User: The site on this DUF3168 domain-containing protein mixes greasy side chains with exposed backbone, so a binding partner has to cover nonpolar surface while satisfying polar groups that lose their water. How does a nanobody meet both demands?

Target: MSKGPELSLQEAVFSHLQQDTNVQNALGSPVRLYDDPPSSPMYPFVSFGRHQFRPLDGDQAALIEQELSLHVWSRYSGKTEGLQVLQALREAVQSIPASMDDHVLIDLRVVFADTLRAKDGRVFQSILRLRALTQPIS

Starting nanobody: QVQLVESGGGLVQPGGSLRLSCVDSRSIENVYVLNWYRQAPGKERELVAALLKNGETIYADSVKGRFTISRDNAKNTVYLQMRDLKPEDTAVYYCNLRWNSPRGGSPWGQGTQVTVSS

A model of the two together, with the target as the first chain:
């Protein structure tokens, strides 16, 4: 059974960010990037967020558009730490390899970024939304 | 030093043809995905065509049947042959290469302007 497009993309992002030096400098080694964060995570950390899948029908290729959000969580005084992590992620995702398990990454772009103060009042959350165009390998 | 240069744009009448070129200083033989994009004024950059390492091609619906992506590995060149050009094809065209290894990525070039006068 081939790997689904969502998991293939998420694992490719995870593996790539774990190896990026700038991301390691910002988030530690191993990189503090979680699908399900621990109950008392060290700050800053990043979690996977909303993941959307949309098949692009209508021709011979099975094209899939995916959107995947990353959330940066920071407790530093002000937005500086969170924005530094955000920039490290933005740069690192540009070099994700085209080959993924059972899929090809045709295109990957940052389509949205935002930073806001969370409910705690002392935590800043940044959002980085990626749009990917992928294709299953037959 | 990696350099990616687009060329071949210009002013053309509707129904006309142009061939865009994209030259990279590195060998393109092992590039995994070769892409052409375009950006019209006030619009987001959109994928126009892709050529995958296995030879498959992908085209945006708006250009299917009119545009052809190809490569010449000996010249380190990617082409976009555009036929039956329409005013809505007016845009700056960019190429971008995607590798199967961690690289700094292909930086975006200046692009090449295609203008289809109606």

Expert: Its CDR loops and part of its framework lie against a target strand and the neighboring loops. All structures here are computed, so every effect on binding is a prediction rather than a measurement. Numbering runs sequentially along each chain, without an antibody scheme, and replacements are always in the binder.

User: I need a binder at least as good as the starting one. Does N35L with R98I clear that bar?

Expert: No, it is predicted to fall far short. N35 in CDR1 originally hydrogen-bonds to the backbone of target I106, while R98 in CDR3 bonds to the backbone of target I96 and rests against A98 and L105. Leucine and isoleucine side chains cannot make such bonds, which may be why the design has no reliable placement.

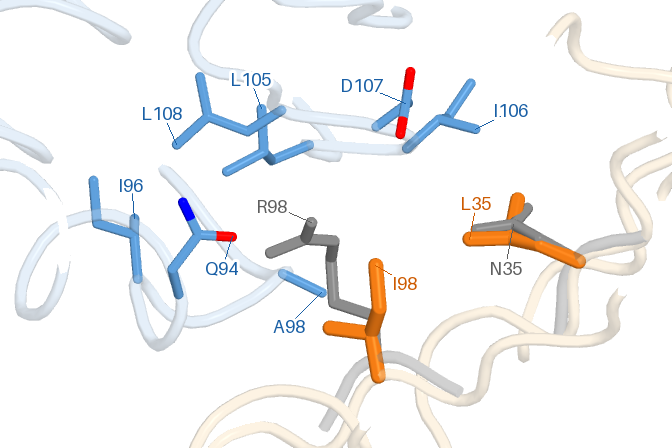
R98I and N35L are laid onto the earlier pose near target I96, L105 and I106, with old side chains gray, new ones orange and target residues blue. Each close-up shows one of several predicted models, with close polar atoms joined by dashes; the text counts only contacts that most of the models share.

User: Would L52W, R98S and G105L together count as affinity maturation?

Expert: No, predicted affinity erodes sharply. In the starting design, L52 in CDR2 only grazes target Q135, and G105 in CDR3 has no lasting contact. Serine probably cannot reach the backbone that R98 holds, but the variant's position is uncertain, and either bulky newcomer could also contribute.

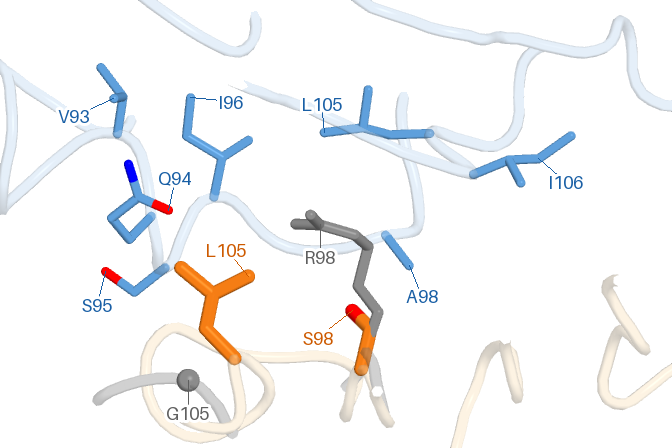
R98S and G105L are overlaid on the earlier pose near target S95, I96 and L105.

User: Could L52N, Y59I and N100H weaken the interaction?

Expert: Yes, they likely weaken it. In CDR2, N52 gains a hydrogen bond to target Q135, and the backbone of I59 gains one to target Q60. In CDR3, H100 still touches and bonds to target S99, but loses asparagine's bond to its backbone. These contacts do not clearly explain the decline.

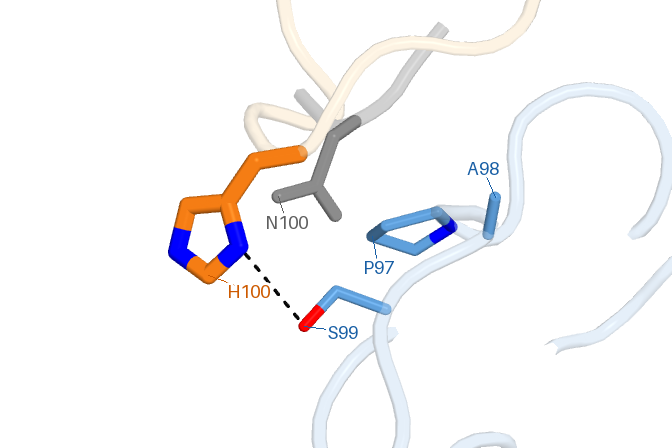
N100H appears beside target P97, A98 and S99.

User: Can you tell me whether Y32I, V33W and R98V damage the interface?

Expert: Yes, predicted binding suffers badly. In CDR1, Y32 originally covers target A98, S99 and V104, and V33 meets target I106. No dependable arrangement emerges afterward. Tryptophan may crowd I106, and valine cannot supply the hydrogen bond of R98, but these effects are not separated.

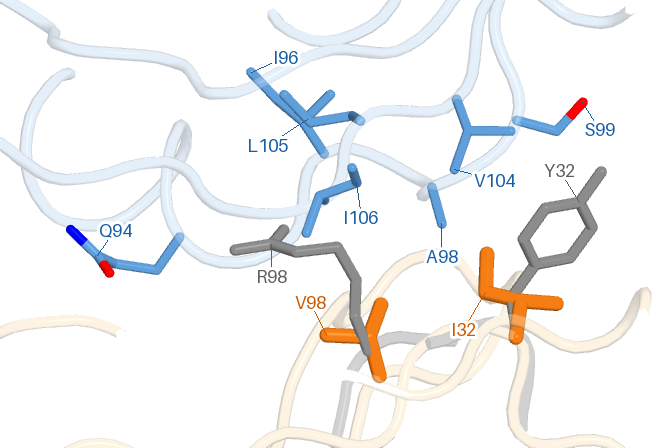
R98V and Y32I are superimposed on the earlier pose near target I96, A98 and V104.

User: Does L52Y with S101L at least equal the running best?

Expert: No, it is expected to fall well below it. L52 originally skims target Q135, and S101 in CDR3 skims target S95 and P97. The larger side chains may lack room, though without a credible modeled complex that remains a guess.

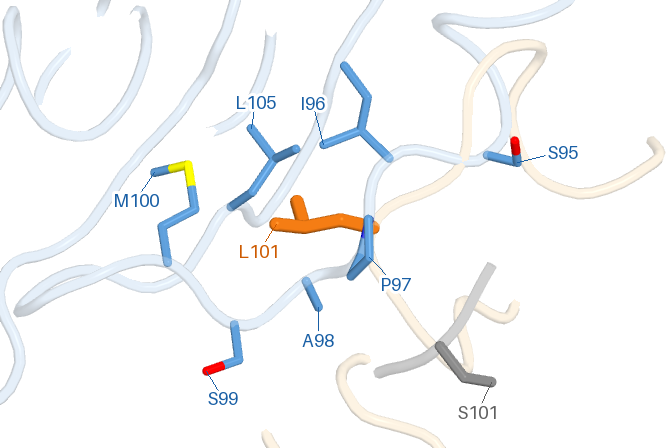
S101L is laid onto the earlier pose beside target S95 and P97.

User: Would N100D with S106N be an affinity-maturing change?

Expert: Yes, it matures predicted affinity, and both replacements carry forward into the new running best. D100 gives up asparagine's bond to the backbone of target S99 and only brushes that loop. Binder N106 in CDR3 lightly meets target Q94, where serine had no regular partner. Such faint contacts leave the gain unexplained.

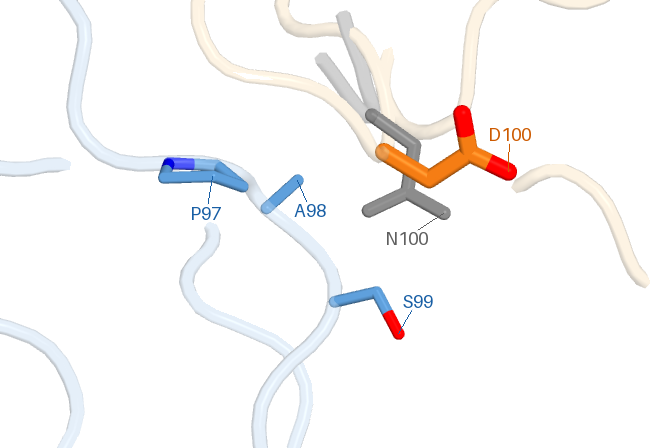
N100D is shown with target P97, A98 and S99.

User: Could Y32F, L52G and D100L loosen the binder's hold?

Expert: Unlikely; predicted binding stays similar, although the nanobody sits differently. F32 leaves target A98, S99 and V104 to graze D107, and G52 shifts from near target V104 and Q135 toward A98. L100 leaves the target loop, bonds through its backbone to target D107, and nestles against residues including L108, R109 and L133. The running best stays.

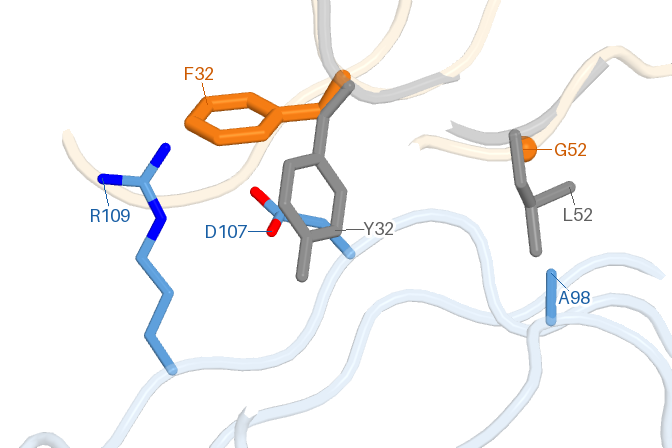
Y32F and L52G appear near target A98, D107 and R109, with the old binder laid onto the new pose.

User: Do E29V, Y32V and E56Q damage the interface?

Expert: No, they likely benefit binding, and this design becomes the running best. V32 keeps only target A98 among tyrosine's partners. Position 29 in CDR1 still has no stable contact, and position 56 in CDR2 still skims target A61 and Q135. Meanwhile, binder D100 gains hydrogen bonds to target S99 and the backbone of A98 and S99. A smaller residue 32 might let CDR3 settle, but removing two negative charges could matter too.

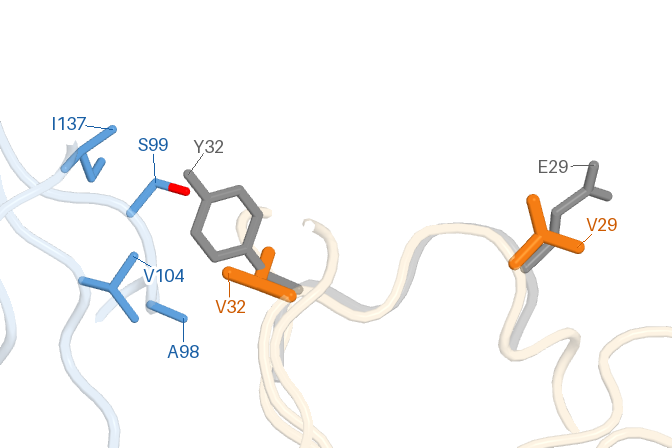
Y32V and E29V are shown with target A98, S99 and V104.

User: Does R98M with G105L clear the bar set by the running best?

Expert: No, it is predicted to fall short. In the running best, R98 bonds to the backbone of target I96 and L105. Methionine lies against target L105 and I106 but makes neither bond, suggesting that nonpolar contact is an incomplete substitute. Binder L105, like the glycine, just grazes target S95. Binder N106 also loses a bond it now makes to the backbone of target Q94.

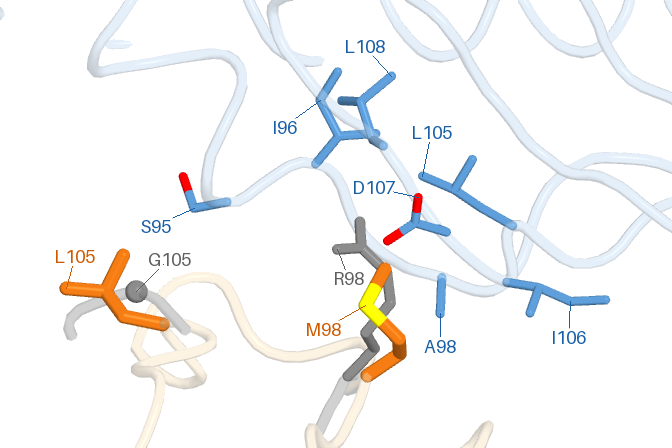
R98M and G105L appear beside target S95, I96, L105 and I106.

User: Would W99G with R103G mature affinity?

Expert: No, computed affinity stays flat, and neither CDR3 replacement is kept. Position 99 bonds backbone to backbone with target A98, which glycine does too, and position 103 has no consistent partner either way. Binder D100 gains contact with target P97, while N106 loses its bond to target Q94.

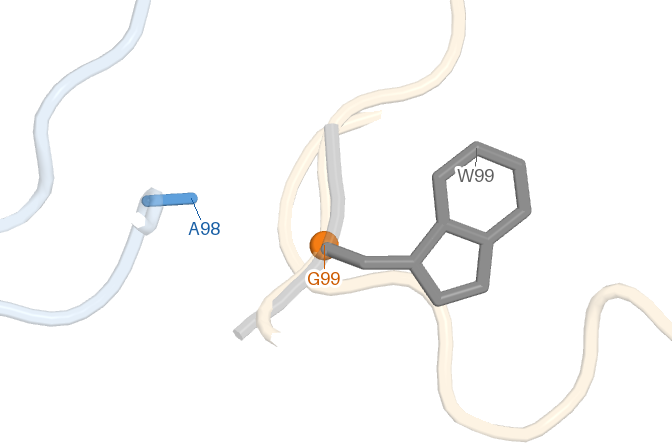
W99G is shown next to target A98.

User: Could W99L, D100F and N106L weaken the interaction?

Expert: Yes, they likely weaken it greatly. L99 loses the backbone pairing with target A98, F100 leans on target S99 without aspartate's hydrogen bonds, and L106 no longer bonds to target Q94. Losing these polar attachments all at once plausibly leaves CDR3 poorly anchored.

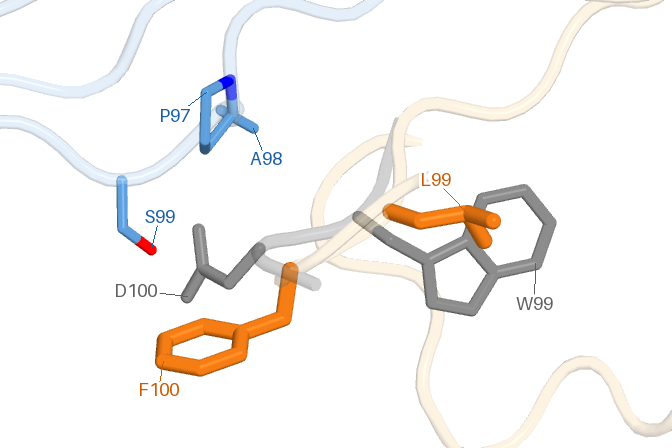
D100F and W99L appear with target P97, A98 and S99.

User: Can you tell whether Q56R, T57I and D100R harm the interface?

Expert: Yes, binding likely suffers. R56 turns a light touch into hydrogen bonds with target Q135 and the backbone of P136, while position 57 stays unengaged. Binder L52 and P102 gain contact with target I106 and P97, respectively. R100 still meets target S99 but loses aspartate's bonds, so its bulk or charge may outweigh those gains.

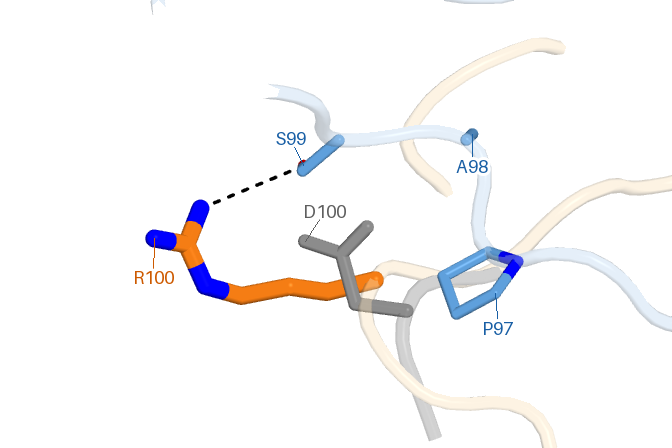
D100R is drawn beside target P97, A98 and S99.

User: Is the design with V33M and T57S at least as good as the running best?

Expert: No, it falls far short in the predictions and has no trustworthy placement. In the running best, V33 sits against target I106, whereas T57 in CDR2 has no firm contact. Crowding by the longer methionine is therefore the natural suspect, though it is not isolated.

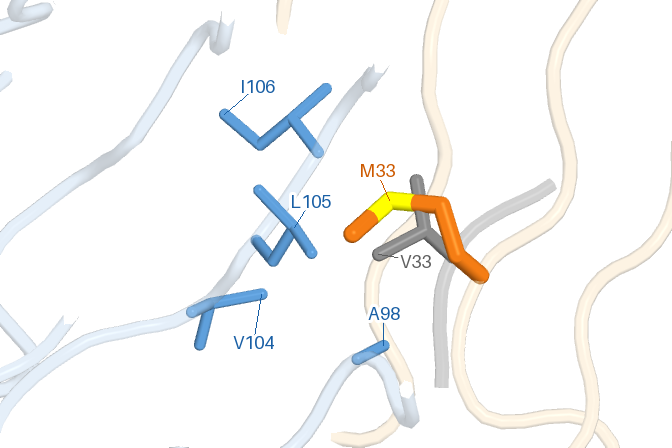
V33M is shown with target A98, V104 and I106.

User: Would V32H with A50F be considered affinity-maturing?

Expert: No, predicted affinity is about level, so the running best stands. H32 keeps target A98, adds V104 and bonds to S99. F50 in CDR2 covers target L63 and I106, where alanine hardly reached I106. However, binder I58 trades target I106 for Q60, and D100 loses its bonds to the target backbone, so gains and losses may cancel.

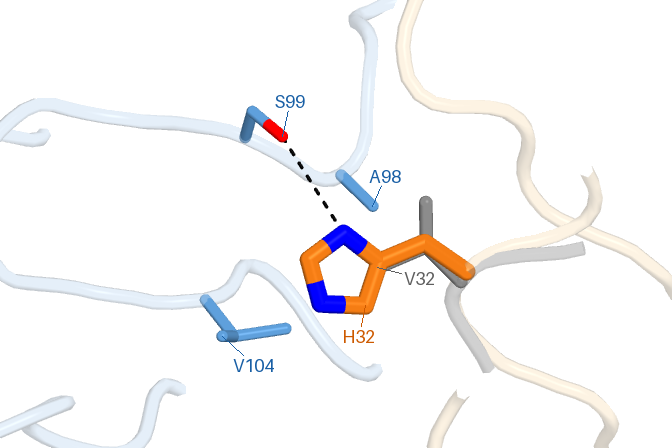
V32H appears beside target A98, S99 and V104.

User: Could N35L with R98V weaken the interaction?

Expert: Yes, it is expected to weaken it severely, and no convincing bound arrangement appears. Neither new side chain can reproduce the bonds from N35 to the backbone of target I106, or from R98 to that of I96 and L105. Covering backbone polar groups without offering a partner is generally costly, and may be the trouble here.

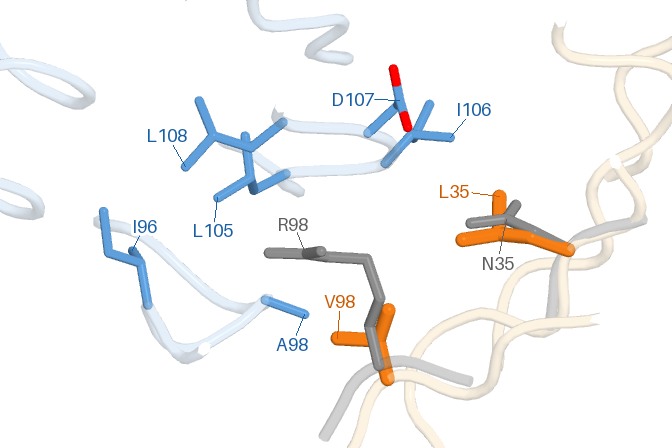
R98V and N35L are overlaid on the earlier pose near target I96, L105 and I106.

User: Do N35Q, D100G and N106R damage the interface?

Expert: Yes, modeled binding suffers. Q35 preserves the bond to the backbone of target I106. G100 loses aspartate's bonds to target A98 and S99, and R106 loses the hold on target Q94. Binder R98 and P102 gain contact with target A98 and P97, apparently without compensating. No single replacement can be blamed.

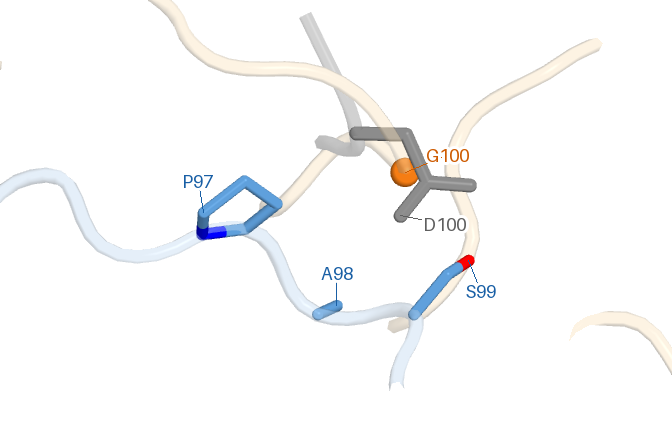
D100G is drawn with target P97, A98 and S99.

User: Does the design with W99G, D100G and G104Y meet the standard of the running best?

Expert: Yes, it is predicted to surpass it, and all three replacements are kept. G99 retains the backbone pairing with target A98, G100 gives up aspartate's bonds, and Y104, like the glycine before it, has no persistent contact. Elsewhere, binder P102 settles against target P97, while N106 gains contact with target S95 and a bond to the backbone of I96. The glycines may let CDR3 bend into a closer fit, though tyrosine could contribute indirectly.

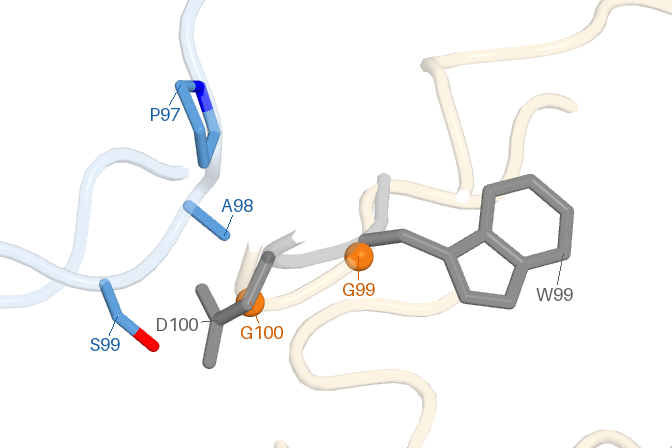
D100G and W99G appear beside target P97, A98 and S99.

User: Which design is best overall?

Expert: That last one, which has a confidently modeled interface and is predicted to be far better than the start. Relative to the starting sequence, it carries E29V, Y32V, E56Q, W99G, N100G, G104Y and S106N.

Final nanobody: QVQLVESGGGLVQPGGSLRLSCVDSRSIVNVVVLNWYRQAPGKERELVAALLKNGQTIYADSVKGRFTISRDNAKNTVYLQMRDLKPEDTAVYYCNLRGGSPRYGNPWGQGTQVTVSS

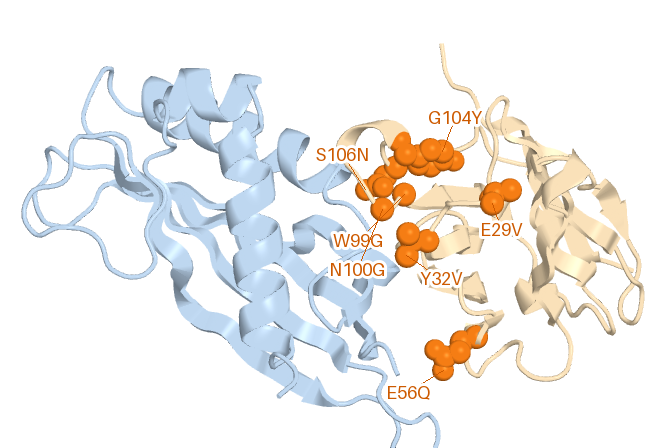
The whole final complex shows the target in pale blue and the binder in pale orange, with side chains that differ from the start as orange spheres.

User: What does this target want from a binder?

Expert: The predictions favor hydrogen-bond partners for its exposed backbone. Binder N35 serves target I106, R98 serves target I96 and L105, and N106 serves target Q94 and I96. Position 99 pairs with target A98 through its own backbone, so glycine can suffice.

Around those bonds, they favor moderately sized nonpolar side chains: binder V32 on target A98, binder V33, L52 and I58 around target I106, and binder P102 against target H16 and P97. Framework Y37 and the backbone of R45 bond to target D107 and R109, though neither is varied.

They disfavor replacing R98, since every design that does so fares worse, always alongside other replacements. The same caution applies to leucine at 35 and larger residues at 33. At 100, aspartate or glycine appears in the improved designs, while bulkier residues accompany either a decline or a different pose. Added contacts alone do not ensure better predicted binding, so each is best weighed against what the rest of the interface gives up.